Q: The target is DNA polymerase epsilon subunit 3, and the binder is a 66-residue minibinder.

Target sequence: MAEKPEDLNLPTSVVTKIIKESLPSHVKVSKEANVAIAKAASVFVLYATSCSNNAAMKANRKTIHGNDVISAMGDMEFDKFVRPLENSLENWKKSQQKKKDTAAAKKKADSERKK

Starting design: SKQELVEEAARELQPMYEDLVRGYMGGDDSPEARESADEIAEKLVNATDRAVKMLARAAAGLPPPN

Backbone model:
Amino acid sequence: MAEKPEDLNLPTSVVTKIIKESLPSHVKVSKEANVAIAKAASVFVLYATSCSNNAAMKANRKTIHGNDVISAMGDMEFDKFVRPLENSLENWKKSQQKKKDTAAAKKKADSERKK
Amino acid sequence: SKQELVEEAARELQPMYEDLVRGYMGGDDSPEARESADEIAEKLVNATDRAVKMLARAAAGLPPPN
């Protein structure tokens, strides 16, 4: 039961369908990138929903209206929000690559020492 | 087709987002609250679609969608 907003987890299968629609047929996104995109999109949706709720609260309403969502998206200026998500995705990719590079460097160093 | 893929994604996301929104409304189950949650969920599905497309194209080195 995903009762809390922060528990949102977009299914990677759903995210894959959207990714395939967005990209040329010959372009592929790795499984790791798919997972990272799904996570970034989940964070974005949770943040947008939270901002929408805040707009309703400022209007002394308990009910979120469609205009609250539109207002939240405008306040976030969608490209400004997406850029930090893009940076987070790139940092995650770099972190995974750094782990692989560190492991390879250790293997190489160990081999050289045993020589 | 690509259009069928997007429609399938929307069908899976819609109920997830309806549940999410209804949680913020304190579980209000009135007809008005249900209609509101449905409308908001639709907007969140569109936002998800746009966000995923922007991220996917950025990851592929392509310009963002319109």

How does this design sit on the target?

A: Every structure and effect on binding here is a computed estimate, not a measurement. The binder lays two helices against the target. The first runs past target Val14, Lys17 and Glu21 and reaches Thr49 and Asn53. The second stretches from the target's loop around Ile64, across Phe44 and Phe78, to Ile18 and Ser22.

Q: Binder Lys53, in the second helix, touches target Ile18 and Ser22 and forms a salt bridge with Glu21. In which direction does Lys53 to Leu push binding?

A: Downward, by prediction. The variant cannot be placed reliably on the target, so its contacts are unknown. Perhaps the starting interface is too marginal to spare the salt bridge. Lys53 stays.

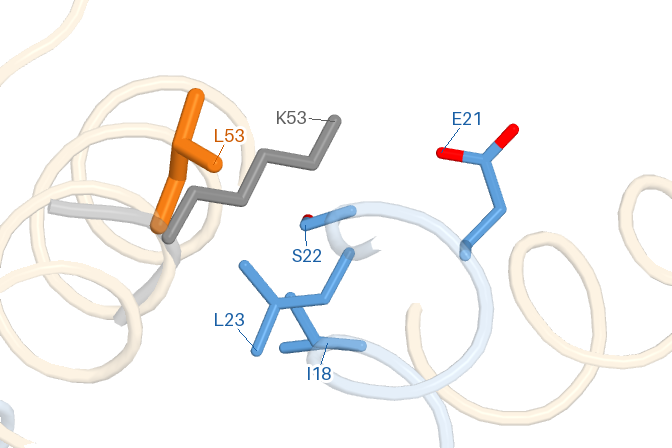
Binder Lys53 to Leu, with the old side chain gray, the new one orange, and target Ile18, Glu21, Ser22 and Leu23 blue. Here and below, any dashes link polar atoms that lie close in one sampled model; the text follows the consensus of the predictions, so the two can differ.

Q: Binder Tyr24, in the first helix, lies against target Thr49, Ser50 and Asn53. How does Tyr24 to Trp change affinity?

A: It is predicted to lower it, and again no dependable arrangement emerges. The larger ring may fit this polar patch poorly. The start remains the working design.

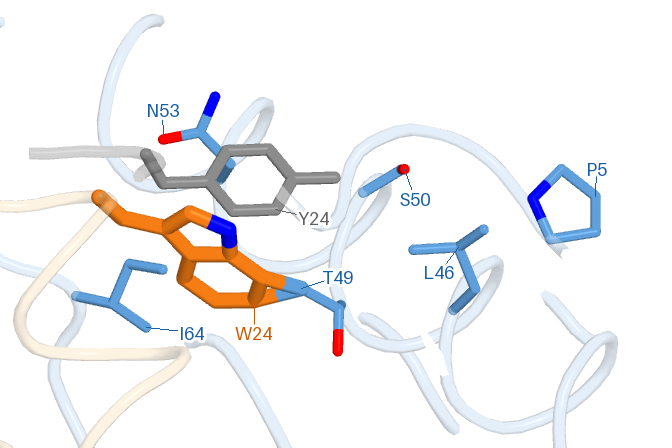
Binder Tyr24 to Trp, near target Thr49, Ser50, Asn53 and Ile64.

Q: Binder Lys2, early in the first helix, touches target Glu21 and hydrogen-bonds to the backbone of Leu23. Does Lys2 to Arg loosen the binder's hold?

A: No, the modelled hold is about the same. Arginine makes a salt bridge and a backbone hydrogen bond with target Glu21, apparently trading one polar attachment for another. Lys2 stays.

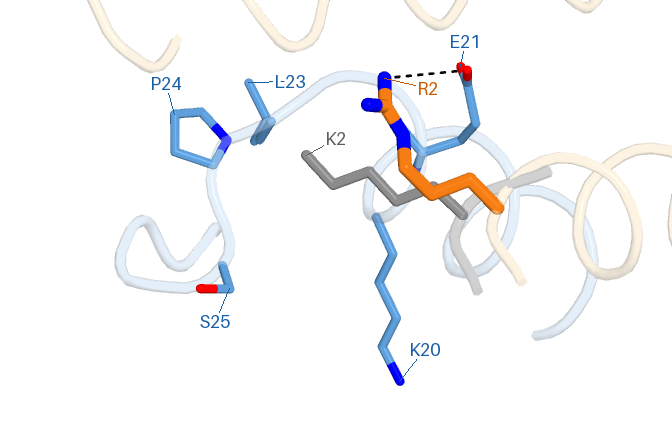
Binder Lys2 to Arg, beside target Lys20, Glu21 and Leu23.

Q: Binder Lys43, in the second helix, rests on target Gly66 and Val69. Does Lys43 to Val make a stronger binder or a weaker one?

A: A far stronger one, in the prediction. Valine keeps both contacts and adds target Leu89. Nearby, binder Asp38 reaches target Trp92 and binder Glu39 hydrogen-bonds to the backbone of target Gly66, though the first helix loses touch with target Leu8 and Thr63. A compact nonpolar side chain probably suits this greasy spot much better than a charged one. Val43 enters the working design.

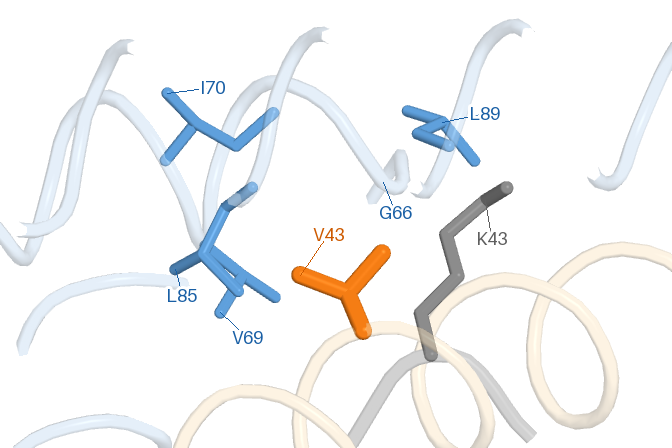
Binder Lys43 to Val, among target Gly66, Val69, Leu85 and Leu89.

Q: On the same helix, binder Ser36 hydrogen-bonds to the backbone of target Ile64. Which way does Ser36 to Thr move binding?

A: Predicted binding stays put. Threonine gives up that bond and leans on target Thr63, while binder Tyr24 gains target Ile64. These changes may cancel, and Ser36 is retained.

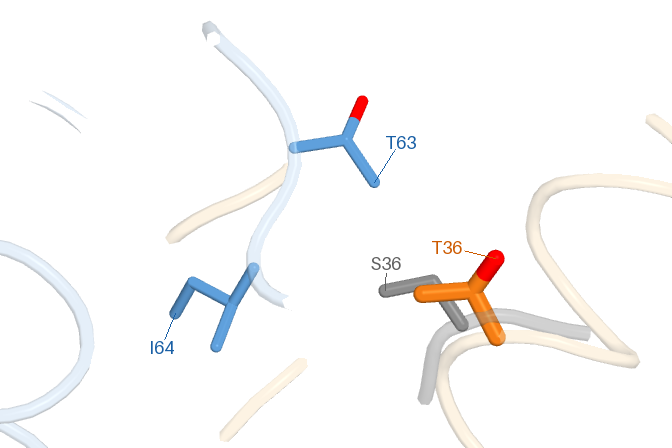
Binder Ser36 to Thr, next to target Thr63 and Ile64.

Q: Binder Asp38, also in the second helix, now touches target Trp92. What does Asp38 to Phe do to affinity?

A: It is expected to leave it unchanged. Phenylalanine meets the same tryptophan and finds no further partner, which suggests an aromatic ring has little to add here. Asp38 stays.

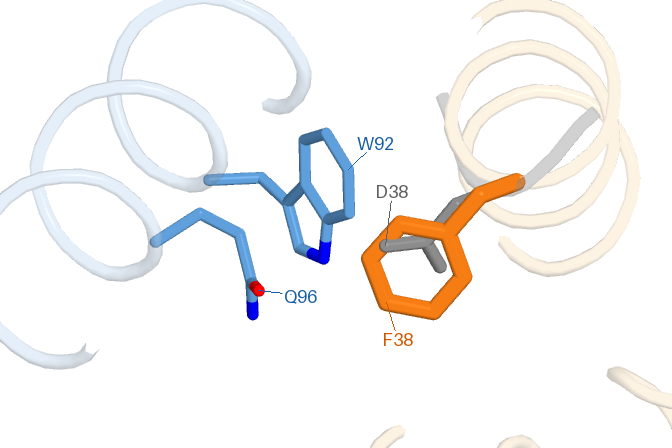
Binder Asp38 to Phe, with target Trp92 and Gln96.

Q: Binder Lys53 still touches target Ile18 and Ser22 and pairs with Glu21. With Val43 in place, does Lys53 to Leu reduce the hold?

A: No, this time the computed hold is essentially unaffected. Leucine keeps only target Ser22, and binder Arg57 and Leu62 lose their contacts with target Ser22 and Pro24. The interface with Val43 may be secure enough to absorb losses that the start cannot. The working design keeps Lys53.

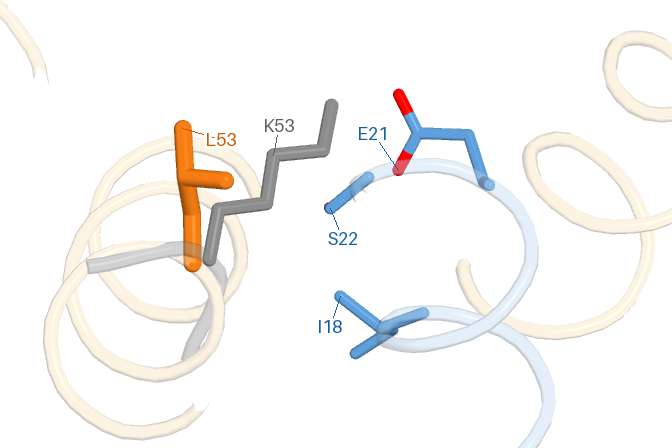
Binder Lys53 to Leu, facing target Ile18, Glu21 and Ser22.

Q: Binder Ile40, in the second helix, sits against target Ile64, His65 and Val69. Is the Ile40 to Thr design stronger or weaker than the working design?

A: Stronger, as modelled. Threonine lets go of target Val69 but still touches Ile64 and His65, and it hydrogen-bonds to the backbone of Ile64, His65 and Gly66. Binder Val21, Tyr24 and Met25 also gain contacts with that loop. The hydroxyl likely satisfies exposed backbone groups, which isoleucine's side chain cannot do. Thr40 is carried forward.

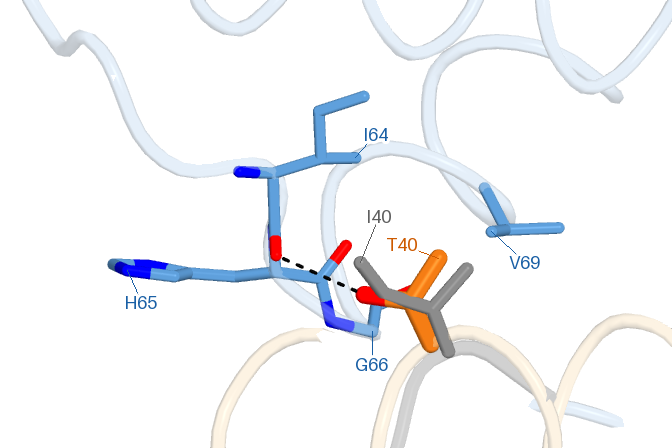
Binder Ile40 to Thr, against target Ile64, His65, Gly66 and Val69.

Q: Further along the helix, binder Glu42 touches target Trp92. In which direction does Glu42 to Ser push binding?

A: Neither way, by prediction. Serine still reaches the tryptophan, as binder Glu35 now does, and binder Asn46 hydrogen-bonds to target Ser88. The contacts do not explain why these additions bring no benefit. Glu42 stays.

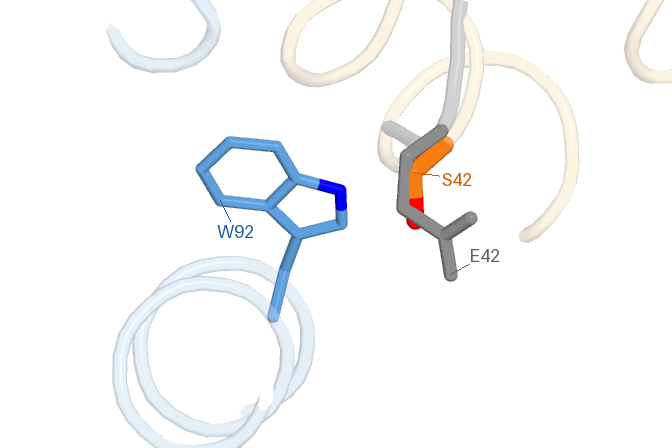
Binder Glu42 to Ser, beside target Trp92.

Q: Binder Arg50, in the second helix, lies across target Phe81 and Pro84. How does Arg50 to Met change affinity?

A: Predicted affinity holds level. Methionine keeps both contacts and adds target Leu85. The hydrocarbon stretch of arginine may already supply most of the useful packing, and Arg50 remains.

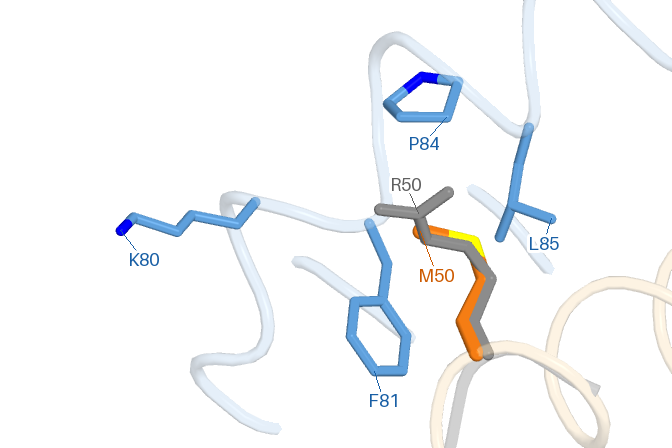
Binder Arg50 to Met, near target Phe81, Pro84 and Leu85.

Q: Its neighbor, binder Ala51, touches target Phe44 and Phe81. Does Ala51 to Ser weaken the hold?

A: No, the modelled hold is much the same. Serine meets the same rings, and is probably close enough to alanine in size to sit there without disturbing them. The swap is not kept.

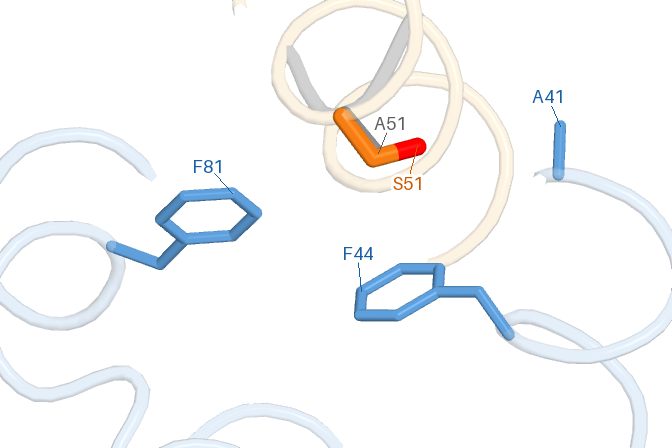
Binder Ala51 to Ser, with target Ala41, Phe44 and Phe81.

Q: In the first helix, binder Tyr17 rests on target Leu10 and Val45. Does Tyr17 to Leu give a stronger binder or a weaker one?

A: Neither; it is predicted to bind equivalently. Leucine only grazes target Val45, but binder Leu13 and Met16 pick up target Leu10. A smaller nonpolar residue seems adequate with that help. Tyr17 stays.

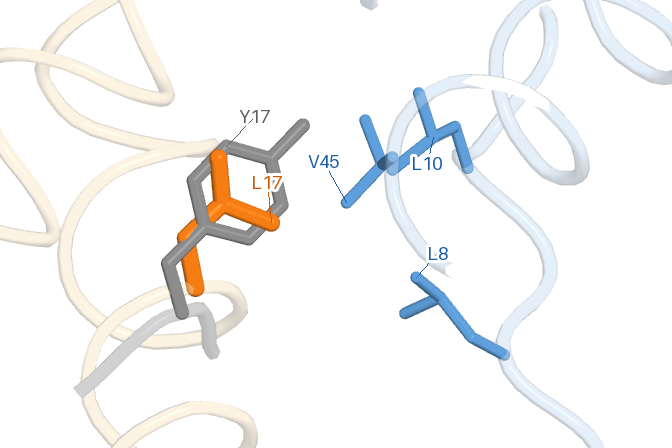
Binder Tyr17 to Leu, near target Leu8, Leu10 and Val45.

Q: Binder Val45, in the second helix, makes no consistent contact with the target. Which way does Val45 to Thr move binding?

A: Computed binding stays where it is. Threonine has no lasting target partner either, and although binder Leu20 loses target Leu46, a similarly shaped residue off the interface appears to matter little. The binder keeps Val45.

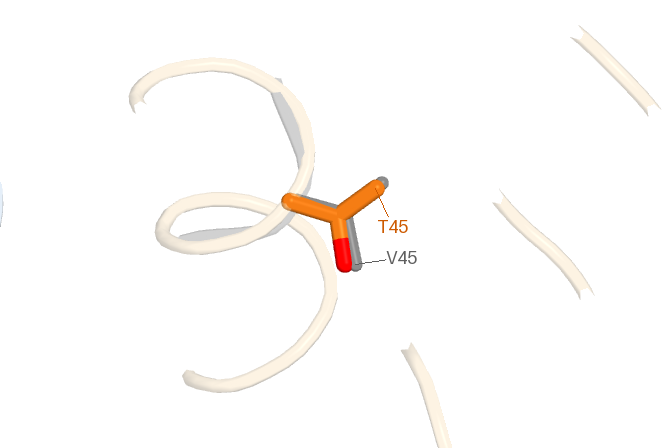
Binder Val45 to Thr, with no target residue near enough to show.

Q: With binder Tyr17 still against target Leu10 and Val45, what does Tyr17 to Asn do to affinity?

A: It is expected to lower it. Asparagine just brushes target Val45, and binder Met16 gains target Leu10. Leucine loses the same direct contacts without a penalty, so the likelier problem is a polar amide in nonpolar surroundings. The working design is unchanged.

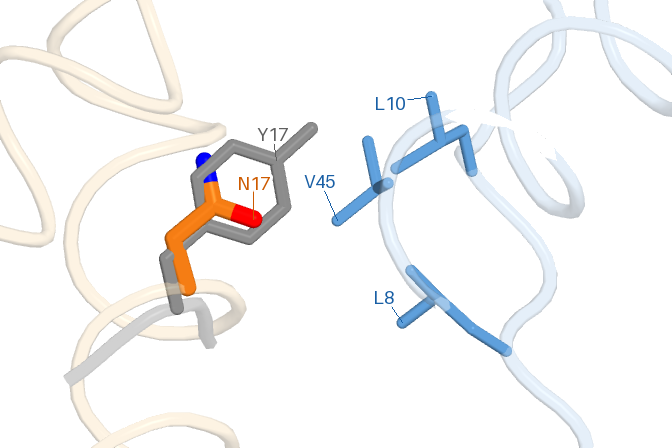
Binder Tyr17 to Asn, beside target Leu8, Leu10 and Val45.

Q: Binder Ala51 still meets target Phe44 and Phe81. Does Ala51 to Phe reduce the hold?

A: No, the predicted hold becomes firmer. The ring keeps those partners and adds target Ala40, Ala41 and Phe78, while binder Val52 gains target Ile19. It probably fills a hydrophobic pocket that alanine and serine both leave partly empty. Phe51 joins the working design.

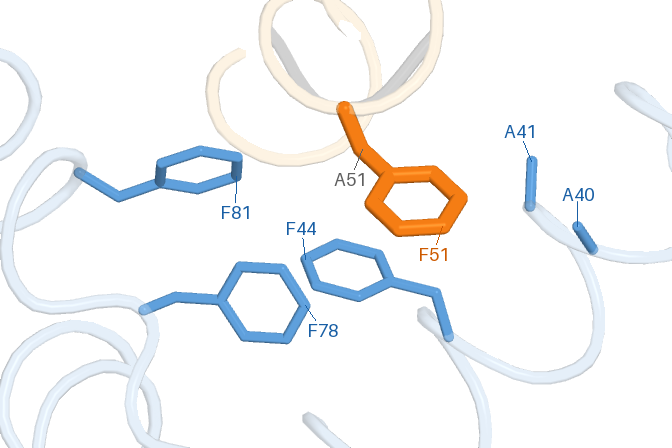
Binder Ala51 to Phe, among target Ala40, Ala41, Phe44, Phe78 and Phe81.

Q: A helical turn away, binder Leu55 touches target Ile37. Is the Leu55 to Ile design stronger or weaker?

A: Neither, as modelled. Isoleucine contacts the same residue, suggesting that the branching of this nonpolar side chain makes little difference. Leu55 stays.

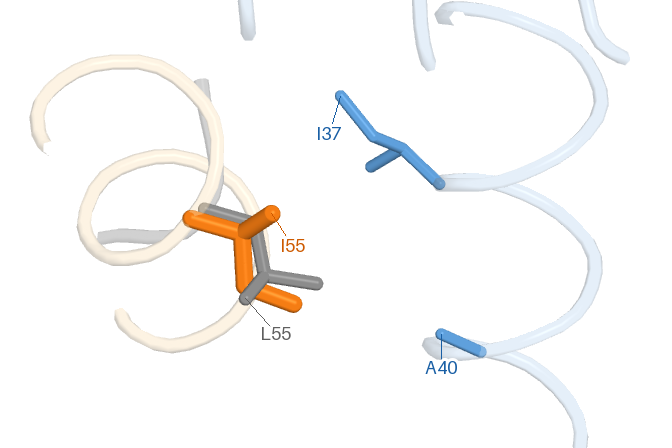
Binder Leu55 to Ile, next to target Ile37 and Ala40.

Q: Binder Tyr17 continues to cover target Leu10 and Val45. In which direction does Tyr17 to Phe push binding?

A: Nowhere, by prediction. Phenylalanine preserves both contacts, though elsewhere binder Glu39 loses a salt bridge with target Lys93. Together with the leucine and asparagine designs, this implies that nonpolar character matters here and the hydroxyl is dispensable. Tyr17 is retained.

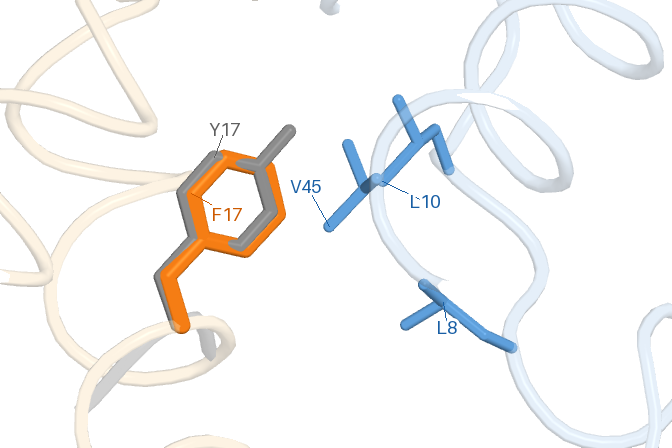
Binder Tyr17 to Phe, with target Leu8, Leu10 and Val45.

Q: Binder Asp49, in the second helix, sits close to target Glu21, another negative charge. How does Asp49 to Ile change affinity?

A: Computed affinity is about the same. Isoleucine removes the like-charge pairing and touches target Ile18, and binder Leu44 gains target Ala48. However, packing is lost between binder Glu8 and target Lys17, and between binder Val52 and target Ile19, which may offset the gains. Asp49 stays.

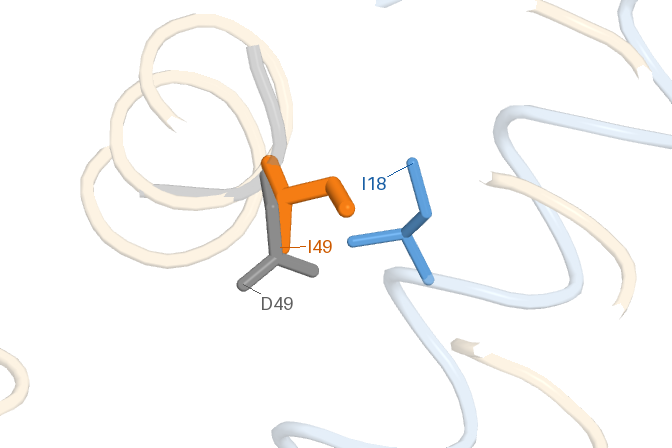
Binder Asp49 to Ile, beside target Ile18.

Q: Which design comes out best overall?

A: The one combining Lys43 to Val, Ile40 to Thr and Ala51 to Phe. It is predicted to bind far better than the start, and its interface is modelled with confidence.

Final design: SKQELVEEAARELQPMYEDLVRGYMGGDDSPEARESADETAEVLVNATDRFVKMLARAAAGLPPPN

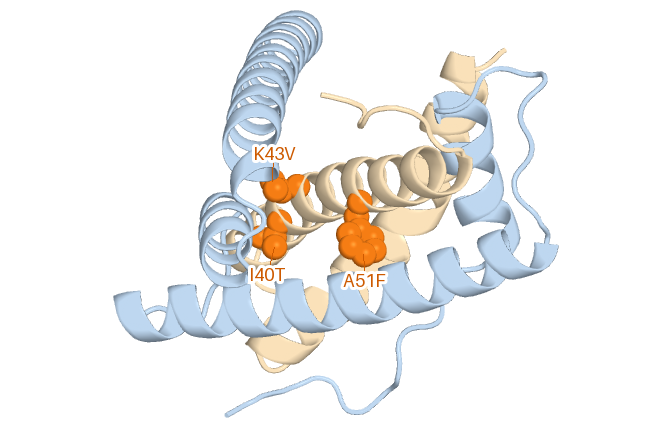
The whole final complex, with the target pale blue, the binder pale orange, and binder Thr40, Val43 and Phe51 as orange spheres.

Q: What does this target want from a binder?

A: The predictions favor a second helix matched to three different surfaces. Binder position 43 does best with a compact nonpolar residue against target Val69, Leu85 and Leu89. Position 40 benefits from a small hydroxyl-bearing side chain at the target backbone from Ile64 to Gly66. Position 51 benefits from a large aromatic ring among target Phe44, Phe78 and Phe81.

On the binder's first helix, they favor a hydrophobic residue at 17, where tyrosine, phenylalanine and leucine all serve, and tyrosine at 24. The swaps at binder positions 2, 36, 38, 42, 45, 49, 50 and 55 make little predicted difference, even where they add contacts. The choices the predictions count against are lysine at 43, asparagine at 17, tryptophan at 24, and giving up binder Lys53, which pairs with target Glu21, before the rest of the interface is secure.